# Mutating a minibinder against a Panacea domain-containing protein

A phenylalanine lies among the helices of the binding site on our target, a Panacea domain-containing protein from Peptostreptococcus. A 71-residue minibinder lays its first helix across this ring and the side chains around it.

Target sequence: MTYDALTISRYVIDFSDKKNFNISNLKLQKLLYFIQCHFLMQKNDICFKDDIEAWNLGPVIPSVYREYKKFGAGNIPSSYVHEKIKDDYIEFSDKELISDVVVRLSEYSAMDLVDVTHNQSPWKNTYERNCNRIIQVESIKEYFCQ

Starting binder: MSRKLTLFEQIRLDHAEALYQKALREAAGSARRTRRALRRIYRSFVASGDFSPDSLRRFYRKLRRVLRAAA

Predicted starting complex, target first:
């Protein structure tokens, strides 16, 4: 099943809170990017339909960035998503894939993950200063799904 | 036959590469310090038990290549 990135973002924020993981807007963007990578590797399909762009600090989903930019560099409070999450639907098997990424990447800081993406071809071959080019699904598959 | 790296193995390898490049740029400049840092990362990969022997060999070959290029 393919979702809106905001639906996935609310799940990630709520799950992170339950695990007592802090989550900033910057880290959220990297987690969503790697969730998309994980779905492409495990299911040969995208998790969310929203565009991923190559920004200076790594891959960004602009629709999600705009939603949470009000919290600046700070932790995104789970209370912010609680009302909206009531209307969300995510299949249980997809929740497992998403949660696996959040847990396994909890040891990395947001900046650690930025540095990782800077060393991977999808971002590296797409990034151009001030251009916000879209990272193509085919580029992600080329790097991770060989 | 070798298996593909998981997402998490690939992230760990690319993170190690980033740490190496950062150590090199900081011009502490010491190949000894850089080699020590990378060996610590490699030992943590081994200790984790999360990686196949083939994945660890590929990581180590990549690391040696980078160290040779820096020398």
């Amino acid at each position: 099943m393919t979702y809106d990135a905001l639906t996935i973002s609310r799940y990630v924020i709520d799950f992170s809170d339950k695990k007592n993981f802090n989550i900033s807007n910057l880290k959220l963007q990297k987690l969503l990017y790697f969730i998309q990578c994980h779905f492409l590797m495990q299911k040969n399909d995208i998790c969310f339909k929203d565009d991923i762009e190559a920004w200076n600090l790594g891959p960004v989903i602009p629709s999600v960035y705009r939603e949470y930019k009000k919290f600046g560099a700070g932790n995104i409070p789970s209370s912010y998503v609680h009302e909206k999450i009531k209307d969300d639907y995510i299949e249980f098997s997809d929740k497992e894939l998403i949660s696996d990424v959040v847990v396994r990447l909890s040891e990395y800081s947001a900046m650690d993950l930025v540095d990782v993406t800077h060393n991977q071809s999808p971002w590296k071959n797409t990034y151009e200063r001030n251009c916000n080019r879209i990272i193509q699904v085919e580029s992600i598959k080329e790097y991770f799904c060989q | 036959m070798s298996r593909k790296l998981t997402l998490f193995e690939q992230i760990r390898l690319d993170h190690a590469e980033a740490l190496y490049q950062k150590a090199l740029r900081e011009a502490a400049g010491s190949a000894r310090r850089t080699r020590r840092a990378l060996r610590r990362i490699y030992r943590s990969f081994v200790a984790s038990g999360d990686f196949s022997p083939d994945s660890l060999r590929r990581f180590y070959r990549k690391l040696r290549r980078v160290l040779r290029a820096a020398a």

That phenylalanine is target F34, and binder residues L7 and I11 both touch it. All structures here are predicted, and each mutation's effect is inferred from a computed assessment of the interface rather than measured. Every step mutates the parent sequence, meaning the best binder so far, which stays the same unless a variant improves on it.

## Step 1: L19K and D50K

Binder L19, on the first helix, has no consistent partner, while loop residue D50 grazes target R104. The pair is predicted to improve binding greatly and is carried into the parent sequence.

K19 just reaches target D112, K50 makes no lasting contact, and binder R12 now lies near the like-charged target R104. These contacts hardly explain so large a gain, though added positive charge may suit the site's acidic residues.

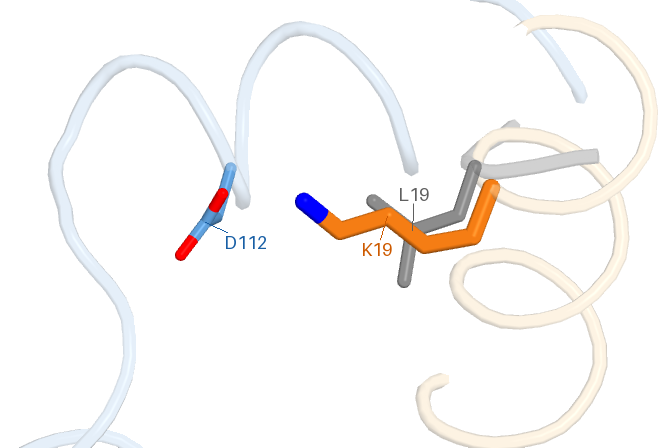
L19K beside target D112, with the old side chain in gray, the new one in orange and target residues in blue. The close-ups each come from a single predicted structure, whose polar contacts are dashed; the text follows the consensus of the predictions, so the two can differ.

## Step 2: L7I and I11K

L7 rests against target F34, H38, M41 and F144, and I11 against target F34, L105, Y108 and V116. Predicted affinity decreases sharply.

The variant cannot be placed reliably, so its contacts are unknown. Burying a charged lysine among hydrophobic residues is a likely cost, although isoleucine's different branching may also matter.

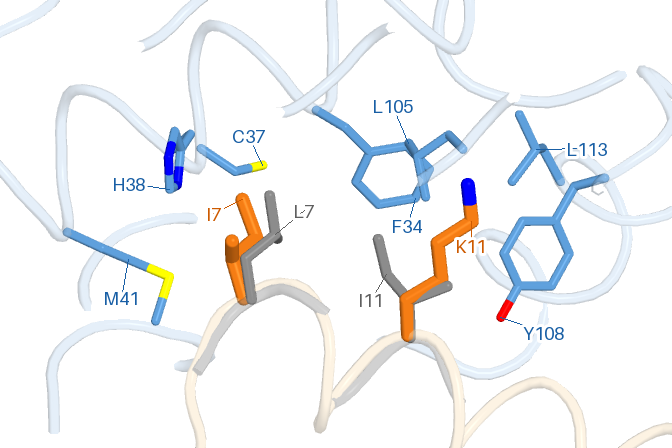
L7I and I11K overlaid on the parent's pose, near target F34, H38, L105 and Y108.

## Step 3: F8Y and Q10Y

F8 fits among target H38, D100, V101, R104 and L105. Q10 hydrogen-bonds to target Y143 and touches F144. The result is a large predicted loss.

Y8 adds hydrogen bonds to target D100 and the V101 backbone, while Y10 reaches target M41 but loses the bond to Y143. New hydrogen bonds need not help, since polar groups must give up water to form them.

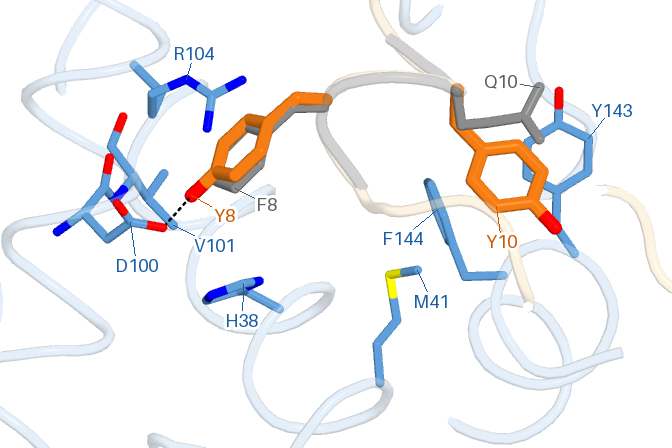
F8Y and Q10Y with target M41, D100, V101, Y143 and F144.

## Step 4: H15Y and E17R

H15 lies against target Y108, D112 and V116, and E17 brushes target N119. The variant is predicted to bind better and becomes the parent sequence.

Y15 keeps the same neighbors, perhaps covering them more fully, and R17 hydrogen-bonds to the backbone of target N119. Arginine can donate such a bond where glutamate cannot, but either mutation could account for the gain.

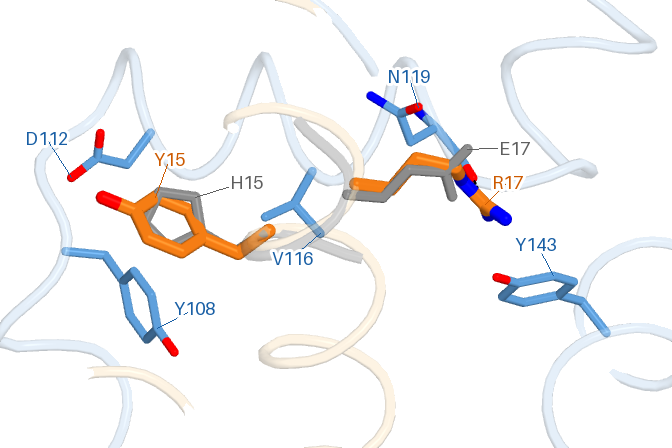
H15Y and E17R with target Y108, D112, V116 and N119.

## Step 5: S30D and F59L

Neither S30, in a loop, nor F59, in the third helix, consistently touches the target. Changing them is predicted to impair binding.

The replacements also stay off the interface, while binder R12 and K50 gain salt bridges to target E107. The contacts do not explain the loss; a smaller residue at 59 might disturb the binder's own packing.

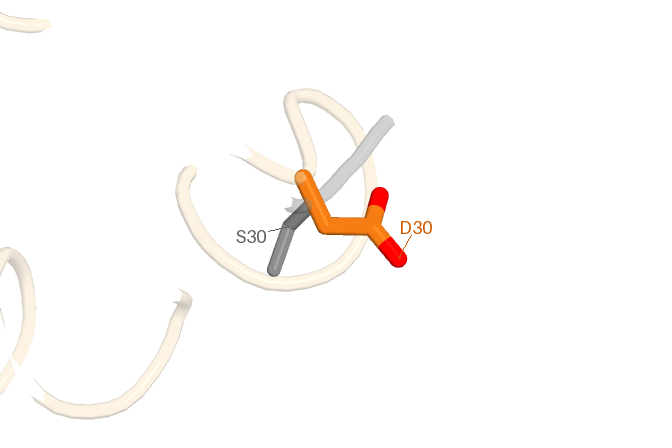
S30D, with the parent overlaid on the new pose and no target residue near enough to draw.

## Step 6: M1W and L7W

M1 has no regular target partner, whereas L7 occupies the pocket formed by target F34, H38, M41 and F144. This combination is predicted to be strongly deleterious.

W1 remains unengaged. W7 reaches target V101 and hydrogen-bonds to H38, but binder F8 loses contact with target D100 and L105. The bulky indole probably crowds its neighbor out of position.

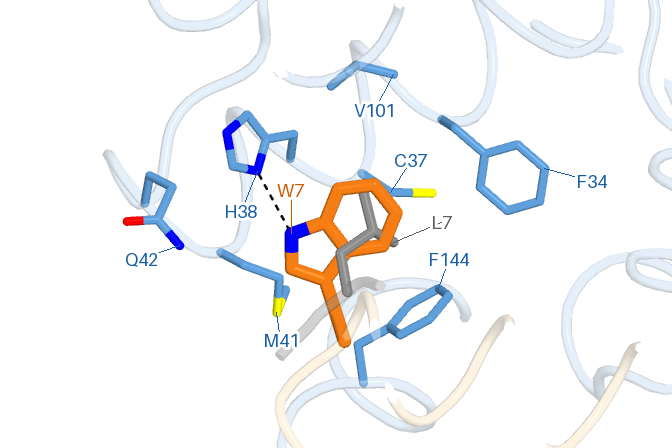
L7W among target F34, H38, M41, V101 and F144.

## Step 7: I11V and R17D

I11 contacts target F34, L105, Y108 and V116, and R17 bonds to the target's N119 backbone. The variant is predicted to bind far worse.

V11 keeps the same partners with one less carbon, so it may fill the space less snugly. D17 only grazes N119, losing the hydrogen bond and reversing the charge. Both could contribute.

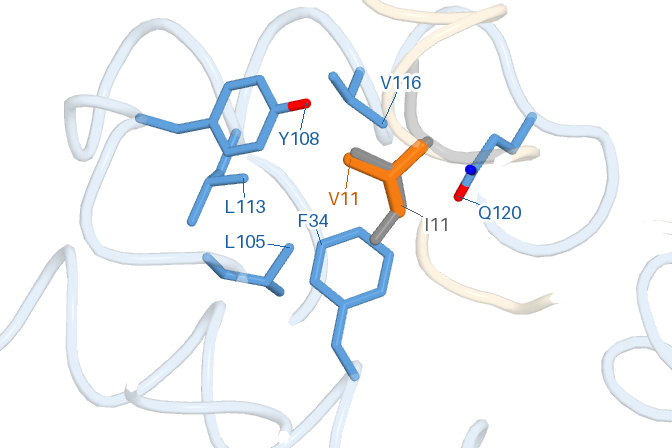
I11V among target F34, L105, Y108 and V116.

## Step 8: R3M and I11Y

Loop residue R3 makes no sustained contact, while I11 sits in the hydrophobic patch between target F34 and V116. A large predicted loss follows.

M3 also lacks a partner. Y11 retains isoleucine's contacts and extends to target L113, but its rigid ring and polar tip are probably a poor match for this space.

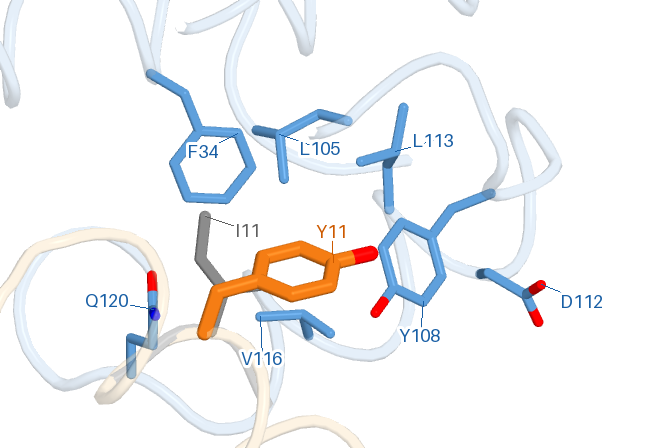
I11Y with target F34, L105, Y108, L113 and V116.

## Step 9: F8Y and I11V

F8 and I11 share target L105, with F8 also reaching target D100 and V101, and I11 reaching F34. Predicted affinity falls steeply.

Y8 again hydrogen-bonds to target D100 and the V101 backbone, V11 keeps its neighbors, and binder R12 gains polar contacts with target E107 and Y108. These additions may not repay the cost of a buried hydroxyl and looser packing.

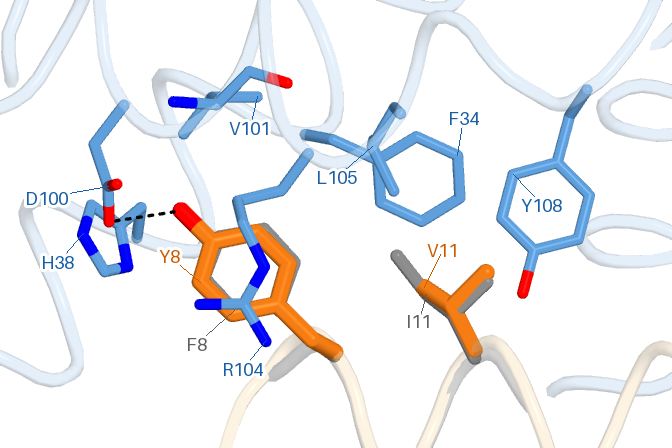
F8Y and I11V with target F34, D100, V101 and L105.

## Step 10: R17K and P53A

R17 hydrogen-bonds to the backbone of target N119, and P53, in the third helix, has no stable contact. The pair is predicted to be roughly neutral and is not carried forward.

A53 stays off the interface. K17 rests against N119 without the bond, near the like-charged target K124. This suggests that a long, positive side chain may matter more than that particular hydrogen bond.

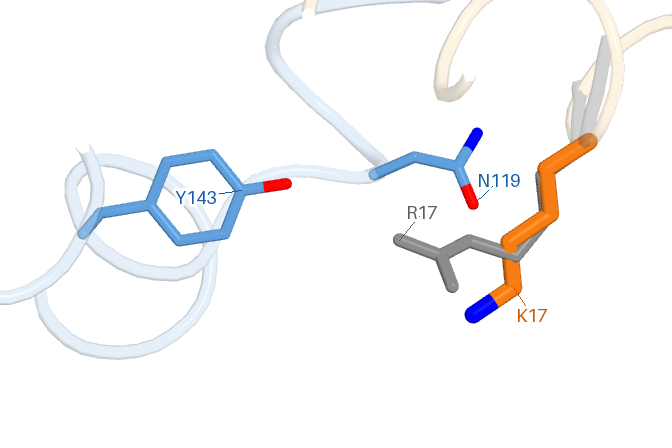
R17K near target N119 and Y143.

## Step 11: L7E and R17A

L7 fills the pocket beside target F34, and R17 bonds to target N119. Replacing them is predicted to impair binding severely.

E7 hydrogen-bonds to target H38 but leaves F34, A17 loses N119, and binder F8 slips from target D100 and L105. A carboxylate in a largely nonpolar pocket is probably costly, despite new salt bridges to target E107 elsewhere.

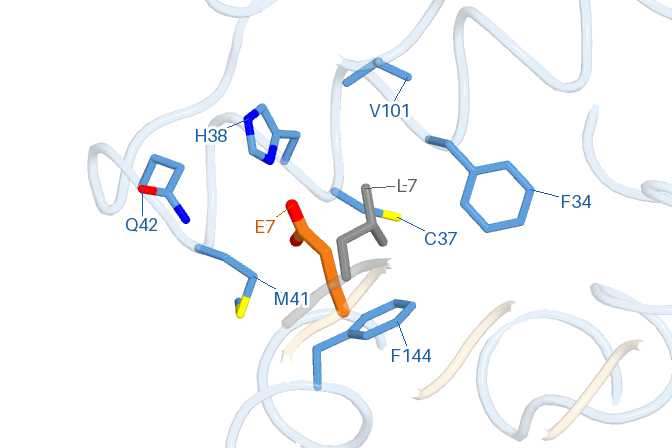
L7E among target F34, H38, M41 and F144.

## Step 12: L7Y and L56M

L7 touches target F34, H38, M41 and F144, while L56, in the third helix, skims target Y108. Predicted affinity decreases.

Y7 adds target C37 and a hydrogen bond to the F34 backbone. However, M56 loses its light contact and binder Q10 parts from target F144, suggesting that the larger ring shifts the helix.

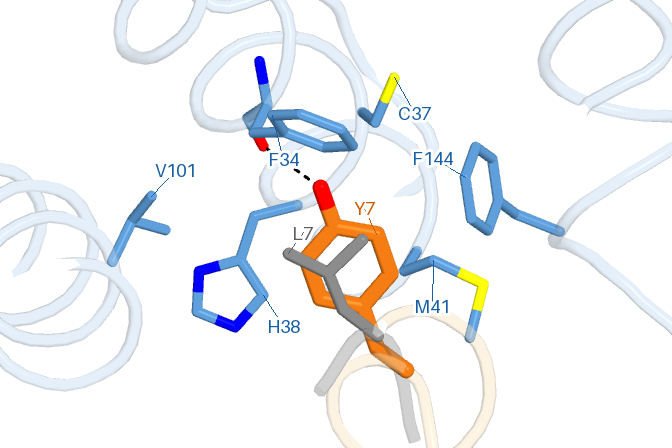
L7Y with target F34, C37, H38, M41 and F144.

## Step 13: D14N and R17D

D14 hydrogen-bonds to target Q120 and Y143, close to where R17 meets target N119. These mutations are predicted to be deleterious.

N14 preserves both bonds and adds contact with target V116, whereas D17 scarcely reaches N119 and binder Q10 loses target F144. R17D is a plausible cause, though the effect of neutralizing D14 is not isolated.

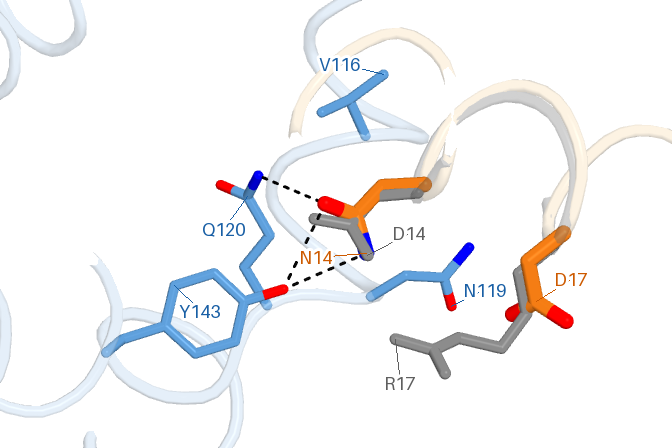
D14N and R17D with target V116, N119, Q120 and Y143.

## Step 14: R3M and I11M

R3 has no fixed partner, and I11 nestles against target F34, L105, Y108 and V116. The variant is predicted to bind worse.

M3 remains unengaged, and M11 loses Y108. Because step 8 also contains R3M, the two variants compare methionine directly with tyrosine at 11. Methionine's predicted loss is smaller, perhaps because a flexible chain adapts more easily than a ring.

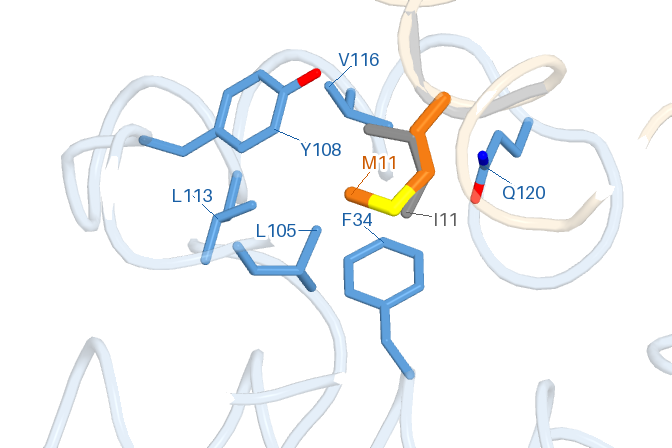
I11M among target F34, L105, Y108 and V116.

## Step 15: I11T and K19L

I11 covers the patch around target F34 and L105, and in the current parent sequence K19 forms a salt bridge with target D112. The predicted loss is large.

T11 keeps only target Y108 and V116, and L19 gives up the salt bridge. Reduced hydrophobic contact and the missing charge pair are both reasonable explanations.

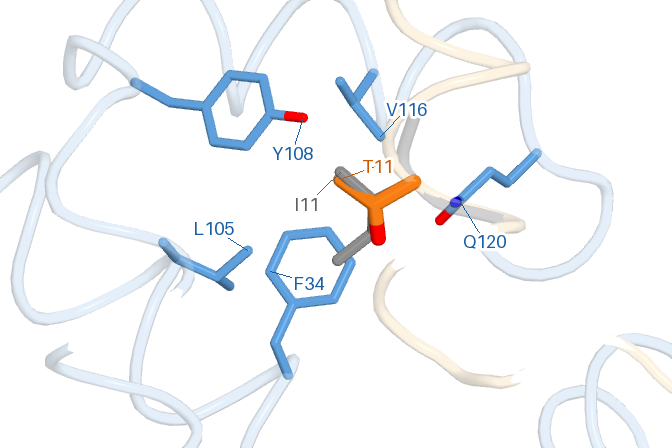
I11T with target F34, L105, Y108 and V116.

## Step 16: F8Y and D14E

F8 lies between target H38 and the helix carrying D100 and V101, while D14 bonds to target Q120 and Y143. Together the mutations are predicted to impair binding.

Y8 makes its familiar hydrogen bonds but leaves H38. E14 touches target V116, N119 and Q120 without either original bond, and binder Q10 loses Y143 too. Glutamate may be too long for this polar network.

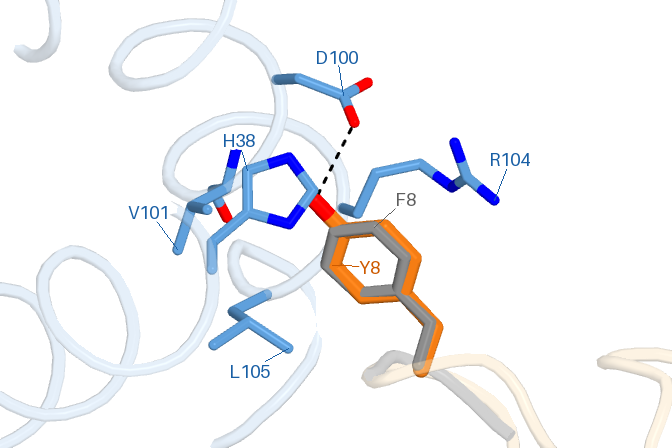
F8Y among target H38, D100, V101, R104 and L105.

## Step 17: L7F and R17M

L7 contacts target M41 along with F34, H38 and F144, and R17 bonds to target N119. Predicted affinity drops substantially.

F7 exchanges M41 for target C37, and M17 has no lasting contact. Binder F8 and Q10 also lose target L105 and F144, respectively. As with tryptophan and tyrosine, a ring at 7 appears to unsettle its neighbors.

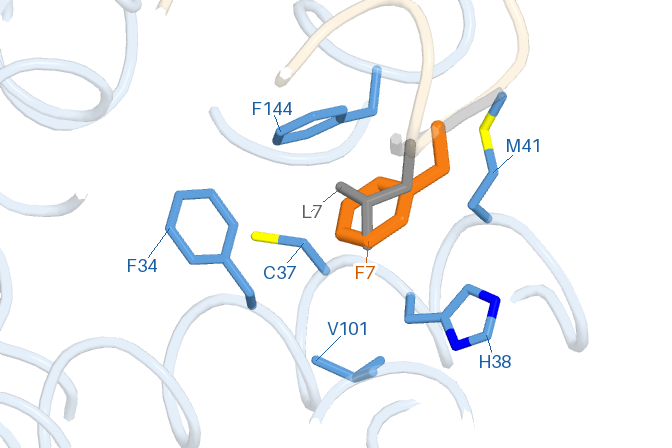
L7F with target F34, C37, H38, M41 and F144.

## Step 18: R3V and Q10G

R3 holds no steady partner, whereas Q10 bonds to target Y143 and leans on F144. This pair is predicted to be highly deleterious.

Neither replacement engages the target, although binder R12 gains contacts with target E107 and Y108. Glycine removes an interacting side chain and tends to destabilize helices, making Q10G the likelier cause.

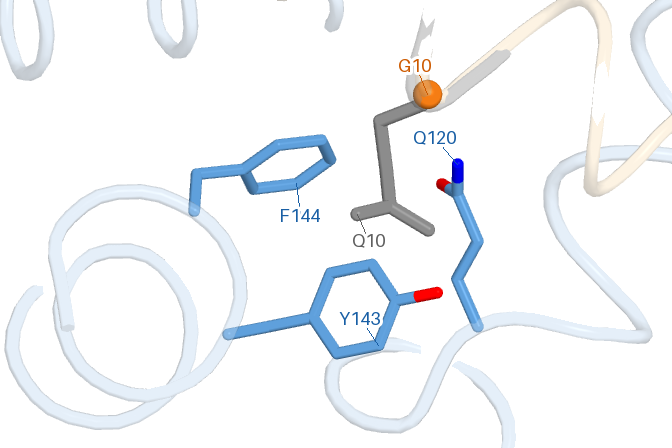
Q10G near target Q120, Y143 and F144.

## Step 19: R3K and R17L

R3 again starts without a consistent contact, and R17 with its bond to the target's N119 backbone. The variant is predicted to bind much worse.

Neither new residue keeps hold of the target, though binder K4 now touches target Q146 and binder K62 bonds to target Y143. Since R3K is conservative, losing the long, positive side chain at 17 is the more probable explanation.

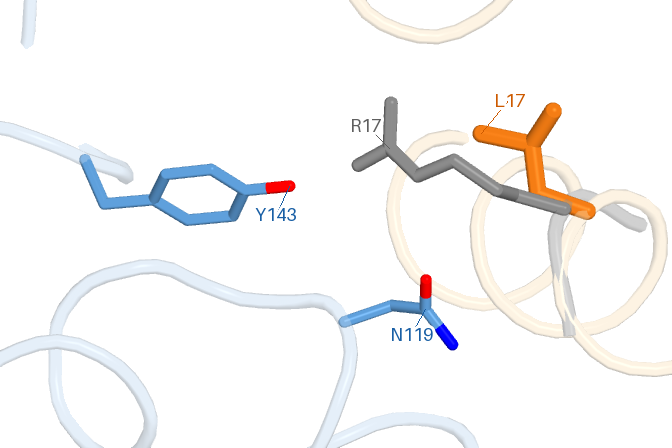
R17L near target N119 and Y143.

## The final design: H15Y, E17R, L19K and D50K

The best design is the parent sequence established in step 4. It is predicted to bind far better than the starting binder, and its interface is modelled with confidence.

Final binder: MSRKLTLFEQIRLDYARAKYQKALREAAGSARRTRRALRRIYRSFVASGKFSPDSLRRFYRKLRRVLRAAA

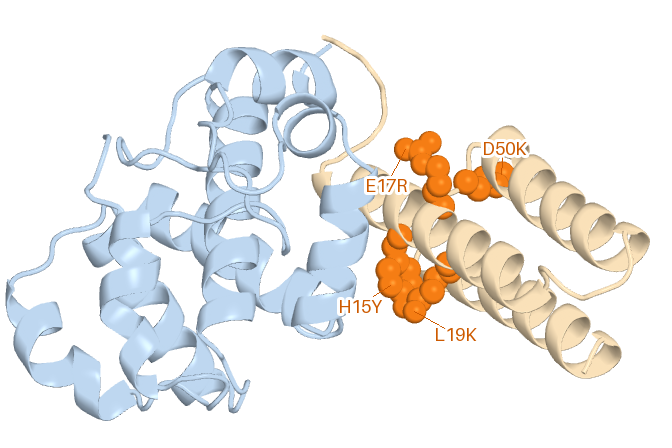
The final complex, with the target in pale blue, the binder in pale orange and the side chains of H15Y, E17R, L19K and D50K as orange spheres.

## What this target wants from a binder

The predictions favor an interface carried by the binder's first helix, with a closely fitted hydrophobic center. L7 and I11 flank target F34, and F8 lies against target V101 and L105. Beside them, binder Q10 and D14 supply hydrogen bonds to target Y143, with D14 also engaging Q120.

Farther along, the favored design has tyrosine at 15 against target Y108, a long positive residue at 17 near target N119, and lysine at 19 opposite target D112. It also carries lysine at 50, which has no steady contact. Because mutations come in pairs, these individual preferences remain inferences.

The predictions argue against rings or negative charge at 7, a hydroxyl at 8, and smaller, bulkier or polar residues at 11. They also disfavor tyrosine or glycine at 10, lengthening D14, and acidic or nonpolar residues at 17. Extra hydrogen bonds and salt bridges appear in many variants predicted to bind worse, so the favored approach is to preserve the central fit and adjust the residues at its edge.